The target was a DUF7344 domain-containing protein from the salt-loving archaeon Haloarcula, possibly represented here by a single domain.

Target sequence: MDQHEQPAETSGLPSERLDTLLRALAAEPRRIIYIYLAEHDSATVTELTDVVVGWVKARGRDADACNWDDTRTALHHRHLPVLDDAGIVTYDADQQTATLASLPPSTIEILATITDLDRAEADHEH

Starting nanobody (VHH) sequence: EVQLVESGGGLVQPGGSLRLSCAASGFTIGDNPNSWVRQAPGKGLEWIGRIDDDGDISYNPSLKSLVTISRDNSKNTLYLQMNSLRAEDTATYYCATAIPDDGGSGDMYWGQGTTVTVSS

The two are predicted to dock like this:
């Protein structure tokens, strides 16, 4: 159990890169976007907006705070650019399409660990 | 009151077809964009597709050959036709509608879901 859970290449990750990844995933919408793109590779902003709003609703969060148009605006102007700047996605603002970036295995393991609780909550009834 | 009620789920054999319905009340379904989303056991939400108020339809590319979204405005009902079903299509299927307020912003309303089980 112990030695199979932590690949050696995640040890010694540069502090600046780790901080960048943690900041990029500090917001729930960005974690949801990553989880979705990790499975589906690419999506339009419209598709991602439906997914983010649906995820928040399924978790029993206050639906009043998750307006579709406000979420779309935040994805386009803030969340997808933040993920792009962190190297997690490539965001084509003209086509409004986000694609998962080519990521090192150590980065994939960190991102998967950060998002594990979000995946578990999505599976539960509320 | 705005309500969405999915129906038509059930047990189906692999290779089979199924049509899900989403009956809307309290608003006009054809005046608003509508989406289908599903959640397989142990997995996150998966977007299936969306039909907008102009009738333009967008699909998840990985599902596009398997599904067809349609809308019957006279019955105030959204449909999802699924063909060539596989075990991985086992999921709870939800319809959703974004209803704009005064500024074009809108809240998203979800149904309770209908469960499809694909098993031999």
């Amino acid at each position: 159990m112990d030695q199979h859970e932590q690949p050696a290449e995640t040890s010694g990750l540069p502090s600046e890169r780790l901080d960048t990844l943690l900041r990029a995933l500090a917001a729930e919408p960005r974690r949801i976007i990553y989880i979705y793109l990790a499975e589906h590779d690419s999506a339009t902003v419209t598709e991602l907006t439906d997914v983010v709003v649906g995820w928040v609703k399924a978790r029993g969060r206050d639906a009043d705070a998750c307006n579709w148009d406000d979420t779309r605006t935040a994805l386009h102007h803030r969340h997808l650019p933040v993920l792009d700047d962190a190297g997690i996605v490539t965001y084509d603002a003209d086509q409004q399409t986000a694609t998962l970036a080519s990521l090192p295995p150590s980065t994939i393991e960190i991102l998967a660990t950060i998002t594990d609780l979000d995946r578990a909550e999505a599976d539960h009834e509320h | 009151e705005v309500q969405l009620v999915e129906s038509g789920g059930g047990l189906v054999q692999p290779g089979g077809s199924l049509r899900l319905s989403c009956a809307a009340s309290g608003f006009t379904i054809g005046d608003n964009p509508n989406s289908w989303v599903r959640q397989a056991p142990g997995k996150g939400l998966e977007w299936i597709g969306r039909i907008d108020d102009d009738g333009d339809i967008s699909y998840n590319p990985s599902l596009k050959s398997l599904v067809t979204i349609s809308r019957d405005n006279s019955k105030n009902t959204l449909y999802l036709q699924m063909n060539s079903l596989r075990a991985e299509d086992t999921a709870t299927y939800y319809c959703a509608t974004a209803i704009p307020d005064d500024g074009g912003s809108g809240d998203m309303y979800w149904g309770q879901g209908t469960t499809v089980t694909v098993s031999s």

The modelled site was largely helical, comprising target residues between Tyr36 and Ala58, the segment from Ala65 to Asp69, which begins in a loop, and Ala122 and Asp123. All structures and binding outcomes described here were computed, and none was measured. Numbering runs sequentially along each chain and follows no antibody scheme. Each mutant of the binder was made from, and compared with, the best design so far, called the reference.

## Mutant 1

The first mutant carried glutamate in place of Gly104 and threonine in place of Ser105, both in CDR3. The starting design had no reliable pose from which to read contacts. The pair was predicted to be harmful. The mutant also lacked a dependable pose, leaving the cause unexplained.

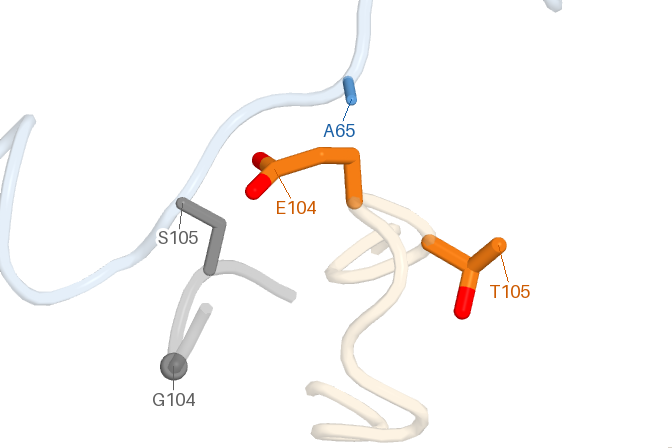
Glutamate in place of Gly104 and threonine in place of Ser105 near target Ala65, with the old binder laid onto the new pose (old side chains gray, new orange, target blue). Here and below, any dashes link polar atoms that lie close in one sampled model; only those that persist from model to model count as bonds in the text.

## Mutant 2

Histidine in place of Gly104 was tested alone. The change was predicted to be harmless but brought no gain, so the reference stood. The histidine found no consistent partner on the target.

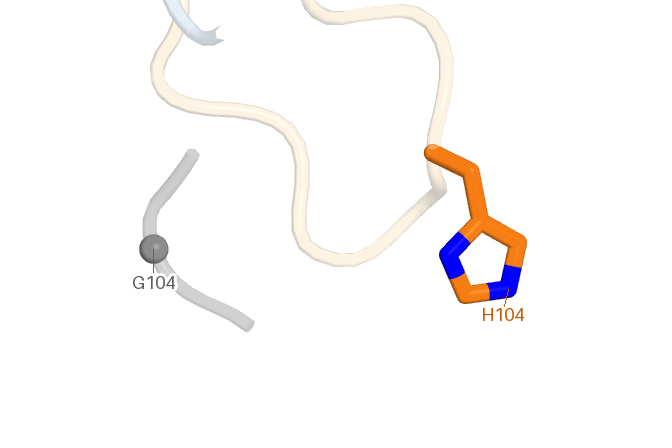
Histidine in place of Gly104, with the old binder laid onto the new pose and no target residue close enough to draw.

## Mutant 3

Alanine in place of Ser35 (CDR1) was combined with isoleucine in place of Arg50 (CDR2). This mutant was predicted to bind more weakly. Both changes removed polar groups, but without a credible pose the loss could not be traced to either.

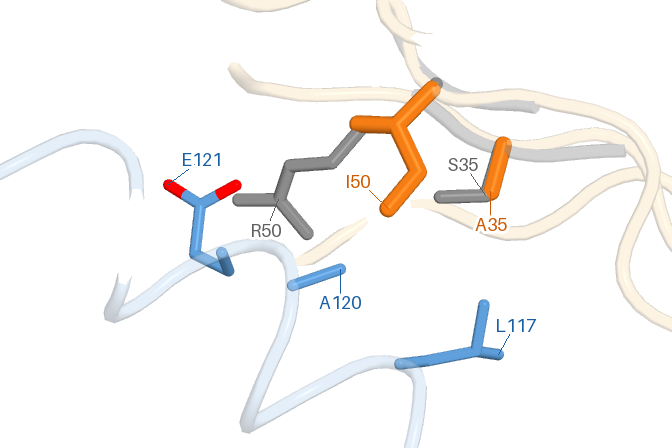
Alanine in place of Ser35 and isoleucine in place of Arg50, with target Leu117, Ala120 and Glu121 and the old binder laid onto the new pose.

## Mutant 4

CDR3 received asparagine in place of Asp101. The change was predicted to be helpful, and this mutant became the reference. Asn101 only grazed target Asn67. Because asparagine resembles aspartate in shape, the benefit may have come from removing a negative charge near an acidic target.

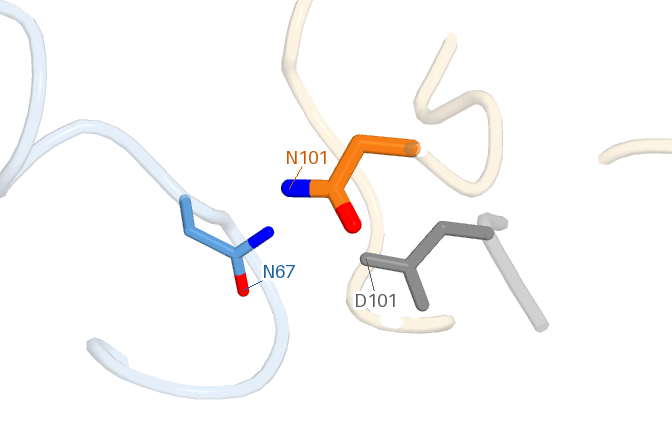
Asparagine in place of Asp101, beside target Asn67.

## Mutant 5

Glutamate in place of Asp52 lengthened a CDR2 side chain that had no persistent target contact. The mutant was predicted to bind more tightly and became the reference. Glu52 likewise had no steady partner, although binder Gln39 gained a hydrogen bond to the backbone of target Ala122. Local contacts did not explain the improvement.

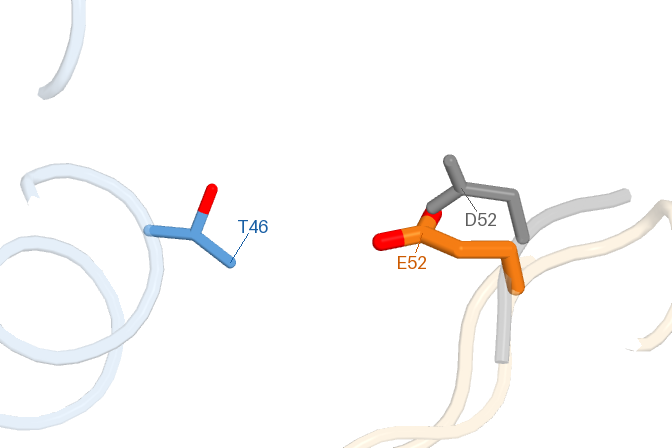
Glutamate in place of Asp52, with target Thr46.

## Mutant 6

This mutant had phenylalanine in place of Arg50 and serine in place of Asp107 (CDR3). In the reference, binder Arg50 formed a salt bridge with target Asp50 and lay against target Trp68, while binder Asp107 hydrogen-bonded to target Asn67. The pair was predicted to be very harmful, and the binder could no longer be placed reliably. Losing either residue's interactions could have contributed.

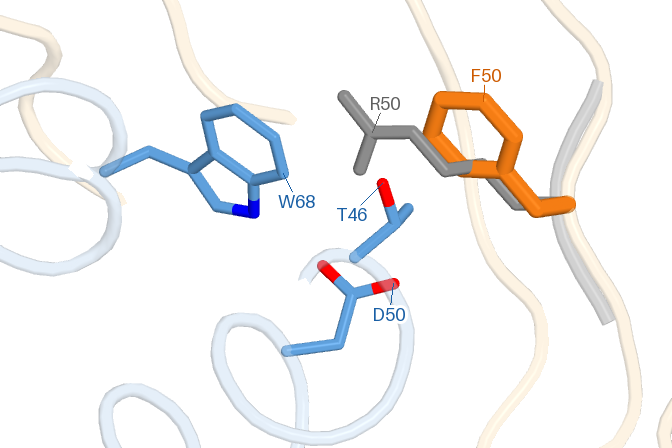
Phenylalanine in place of Arg50, laid onto the earlier pose beside target Thr46, Asp50 and Trp68.

## Mutant 7

Threonine in place of Asp107, the partner of target Asn67, was the sole change. Weaker binding was predicted. Thr107 merely brushed target Cys66, and binder Ser105 also lost its backbone hydrogen bond to target Asn67. The aspartate thus appeared to help hold CDR3 against the target loop.

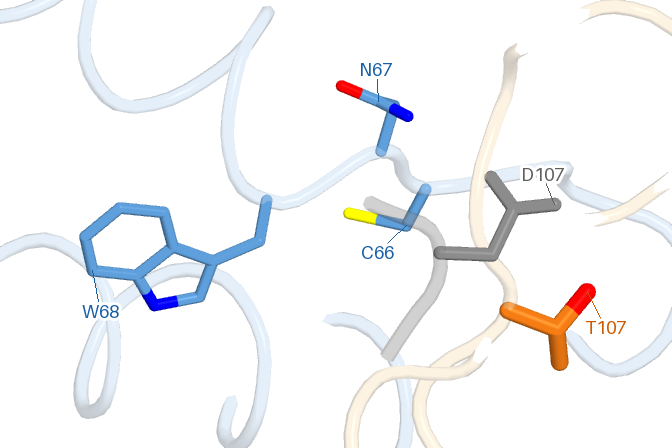
Threonine in place of Asp107, with target Cys66, Asn67 and Trp68.

## Mutant 8

Alanine in place of Arg50 accompanied asparagine in place of Ser105. The arginine had engaged target Asp50 and Trp68, and the serine's backbone had bonded to target Asn67. The mutant was predicted to bind much more weakly. No trustworthy pose remained. Alanine cannot form the salt bridge, a plausible cause, although the two changes were not separated.

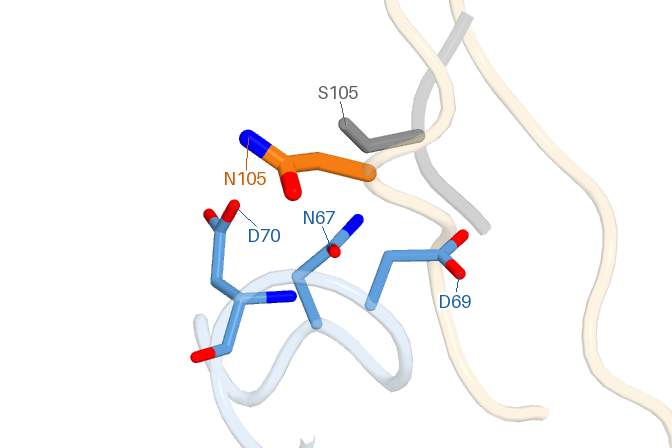
Asparagine in place of Ser105, laid onto the earlier pose beside target Asn67, Asp69 and Asp70.

## Mutant 9

Glycine in place of Arg50 was paired with leucine in place of Met108 (CDR3). Both original residues touched target Trp68, with the arginine also reaching target Asp50 and the methionine target Val53. Together the changes were predicted to be severely harmful. The binder adopted a different pose, in which Gly50 had no stable contact and Leu108 rested on target Arg31 and shared a backbone hydrogen bond with target Ala26. The shift suggested that the original interface had lost essential support.

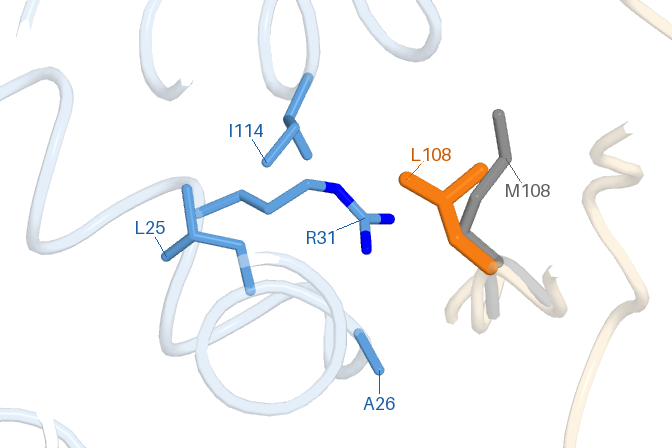
Leucine in place of Met108 near target Ala26 and Arg31, with the old binder laid onto the new pose.

## Mutant 10

Tyrosine in place of Ser105 enlarged a residue whose backbone bonded to target Asn67. This was predicted to be harmful. Tyr105 only skimmed target Asn67, Asp69 and Asp70, and binder Asp107 lost its own bond to Asn67. The bulky ring probably disturbed the fit between the two loops.

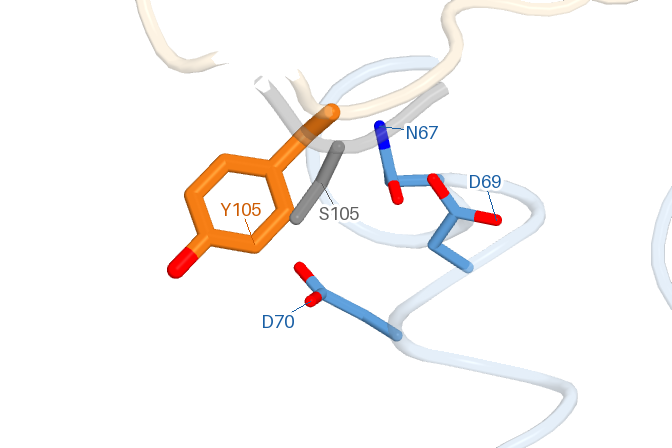
Tyrosine in place of Ser105, with target Asn67, Asp69 and Asp70.

## Mutant 11

Leucine in place of Met108, which nestled against target Val53 and Trp68, was now tested alone. The mutant was predicted to bind far more weakly. It had no reliable pose. Both residues are hydrophobic, so the difference probably lay in shape, with flexible, unbranched methionine fitting where branched leucine did not.

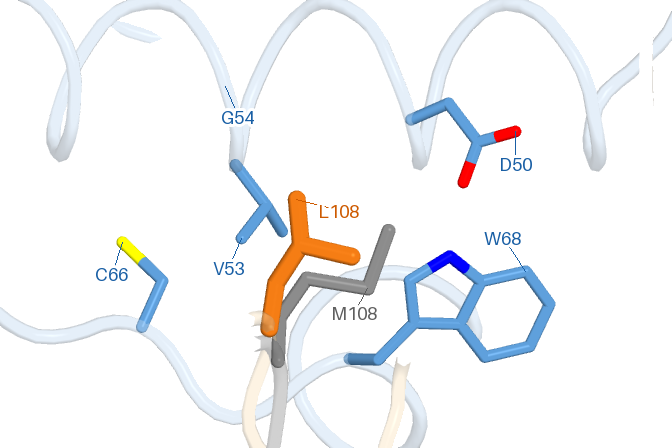
Leucine in place of Met108, with target Asp50, Val53, Cys66 and Trp68.

## Mutant 12

Here arginine stood in place of Ser35, which hydrogen-bonded to target Asp50, and glutamine in place of Asn101, which lightly touched target Asn67. Much weaker binding was predicted. Arg35 nevertheless pressed against target Asp50 and formed a salt bridge with it, while Gln101 had no lasting contact. These contacts did not explain the large loss, though a second arginine near binder Arg50 may have caused crowding.

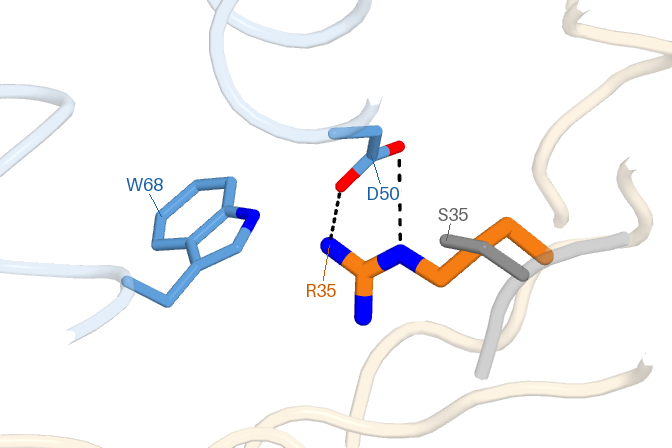
Arginine in place of Ser35, with target Asp50 and Trp68.

## Mutant 13

CDR3 received arginine in place of both Asp102 and Gly106. The aspartate had no regular partner, whereas the glycine's backbone hydrogen-bonded to target Asn67, Trp68 and Asp69. The pair was predicted to be helpful and was carried forward in the new reference.

Arg106 kept those backbone bonds, lay along target Trp68 and Asp69, and formed a salt bridge with the latter. Binder Ser105 exchanged its backbone bond to target Asn67 for a side-chain bond and met target Asp69. Binder Asp107 reached target Ala65, while binder Gln39 lost its bond to target Ala122. Arg102 made no steady contact, but its charge reversal may also have suited the acidic target, so neither change could take sole credit.

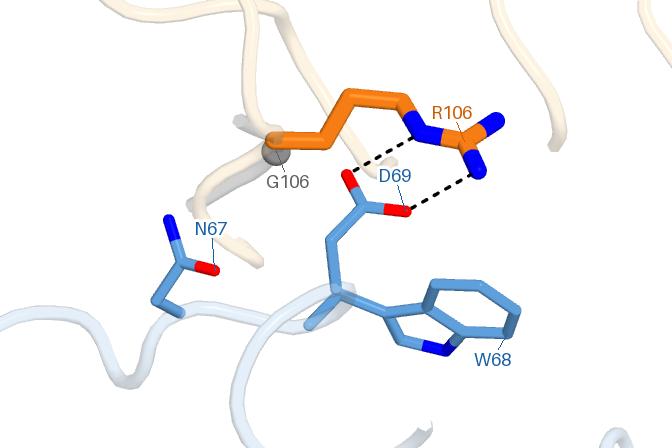
Arginine in place of Gly106, with target Asn67, Trp68 and Asp69.

## Mutant 14

Histidine in place of Arg106 altered the residue now spanning target Asn67 to Asp69. The change was predicted to be strongly harmful. His106 retained backbone bonds to target Trp68 and Asp69, and its side chain touched and hydrogen-bonded to Asp69. However, the salt bridge, the bond to target Asn67 and the packing against target Trp68 disappeared, as did binder Ala98's contact with that tryptophan. Arginine's reach and charge probably both mattered.

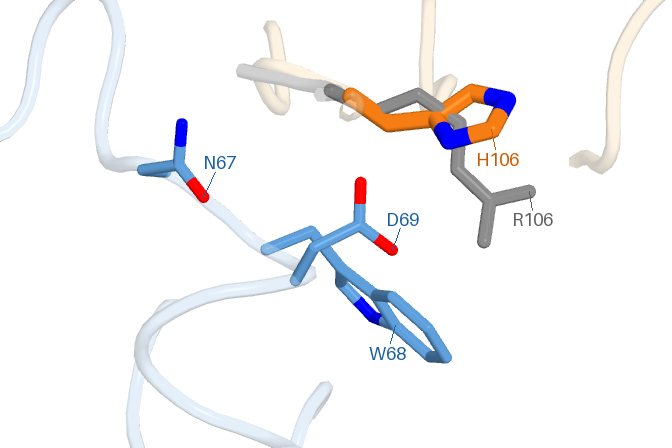
Histidine in place of Arg106, with target Asn67, Trp68 and Asp69.

## Mutant 15

Isoleucine in place of Arg50 was joined by tyrosine in place of Arg106. These arginines had paired with target Asp50 and Asp69, respectively, and both contacted target Trp68. The mutant was predicted to bind far more weakly, and its pose was uncertain. Uncharged bulk apparently could not substitute for the two arginines together.

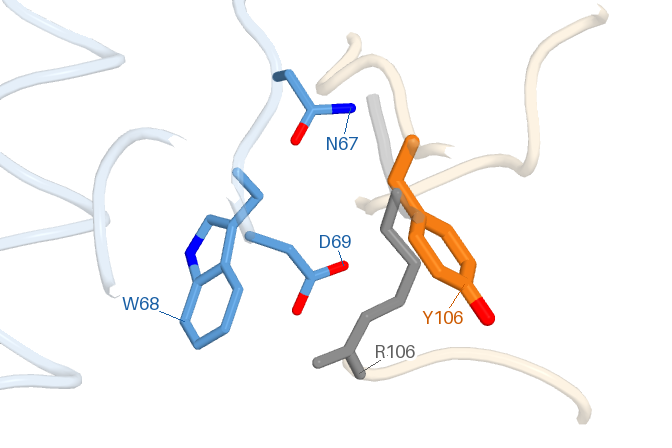
Tyrosine in place of Arg106, laid onto the earlier pose beside target Asn67, Trp68 and Asp69.

## Mutant 16

Leucine in place of Met108 recurred in the current reference, where methionine contacted target Asp50, Val53 and Trp68 and shared a backbone bond with target Cys66. It was again predicted to be harmful, though less severely. Leu108 kept all these contacts except that with Asp50. The more extensive CDR3 interface may have cushioned a poorer fit.

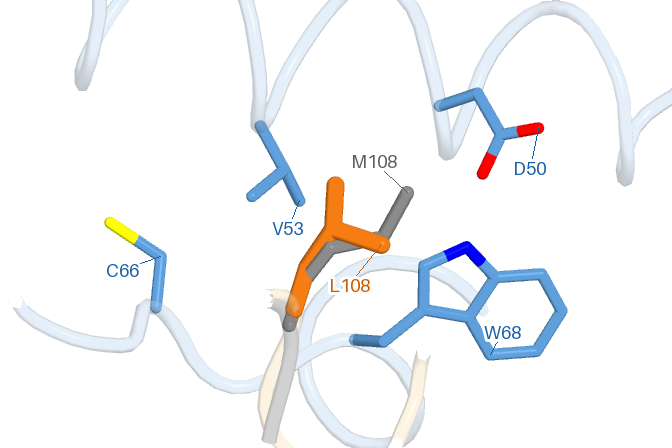
Leucine in place of Met108, among target Asp50, Val53, Cys66 and Trp68.

## Mutant 17

Alanine in place of Ser35 removed the hydroxyl that bonded to target Asp50. The change was predicted to be harmless, without benefit, and serine was retained. Ala35 made only glancing contact with that aspartate. Binder Gln39 regained its bond to target Ala122, while binder Tyr109 lost contact with target Ala65. The serine's hydrogen bond seemed dispensable.

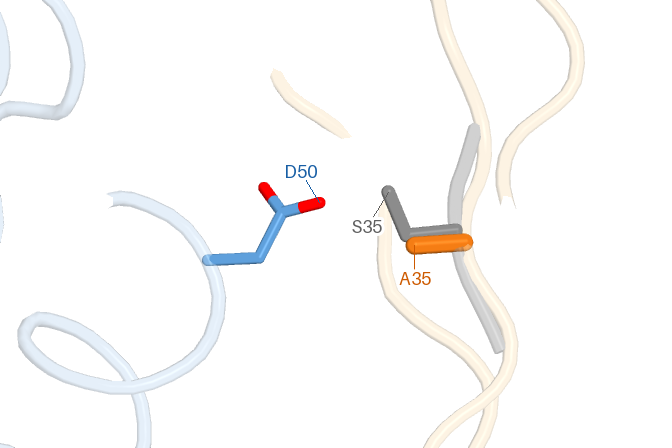
Alanine in place of Ser35, beside target Asp50.

## Final design and target preferences

Mutant 13 was the best overall and was predicted to bind far more tightly than the start, with a confidently modelled interface. It carried glutamate in place of Asp52, asparagine in place of Asp101, and arginine in place of Asp102 and Gly106.

Final sequence: EVQLVESGGGLVQPGGSLRLSCAASGFTIGDNPNSWVRQAPGKGLEWIGRIEDDGDISYNPSLKSLVTISRDNSKNTLYLQMNSLRAEDTATYYCATAIPNRGGSRDMYWGQGTTVTVSS

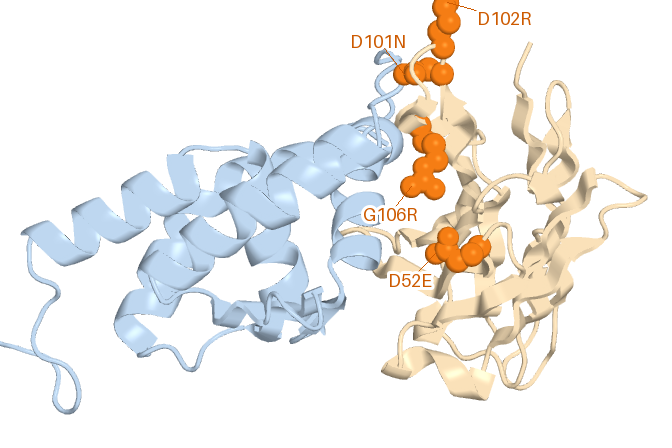
The final complex, with the target pale blue, the binder pale orange and side chains that differ from the start as orange spheres.

The predictions favored a binder that surrounded target Trp68 and paired with the nearby aspartates. This called for arginine at binder positions 50 and 106, facing target Asp50 and Asp69, and methionine at 108 against target Val53 and Trp68. Binder Asp107 and a small residue at 105, here serine, suited target Asn67. Framework residues Leu45, Glu46, Trp47 and Trp110 contacted the target's helices but were never varied.

Binder position 35 accepted serine or alanine, and designs with glutamate at 52 and without acids at 101 and 102 were preferred, despite little direct contact. The predictions argued against leucine at 108, histidine at 106, threonine at 107 and tyrosine at 105. Mutants that lost Arg50 or gained Arg35 also fared poorly, although each carried a second change.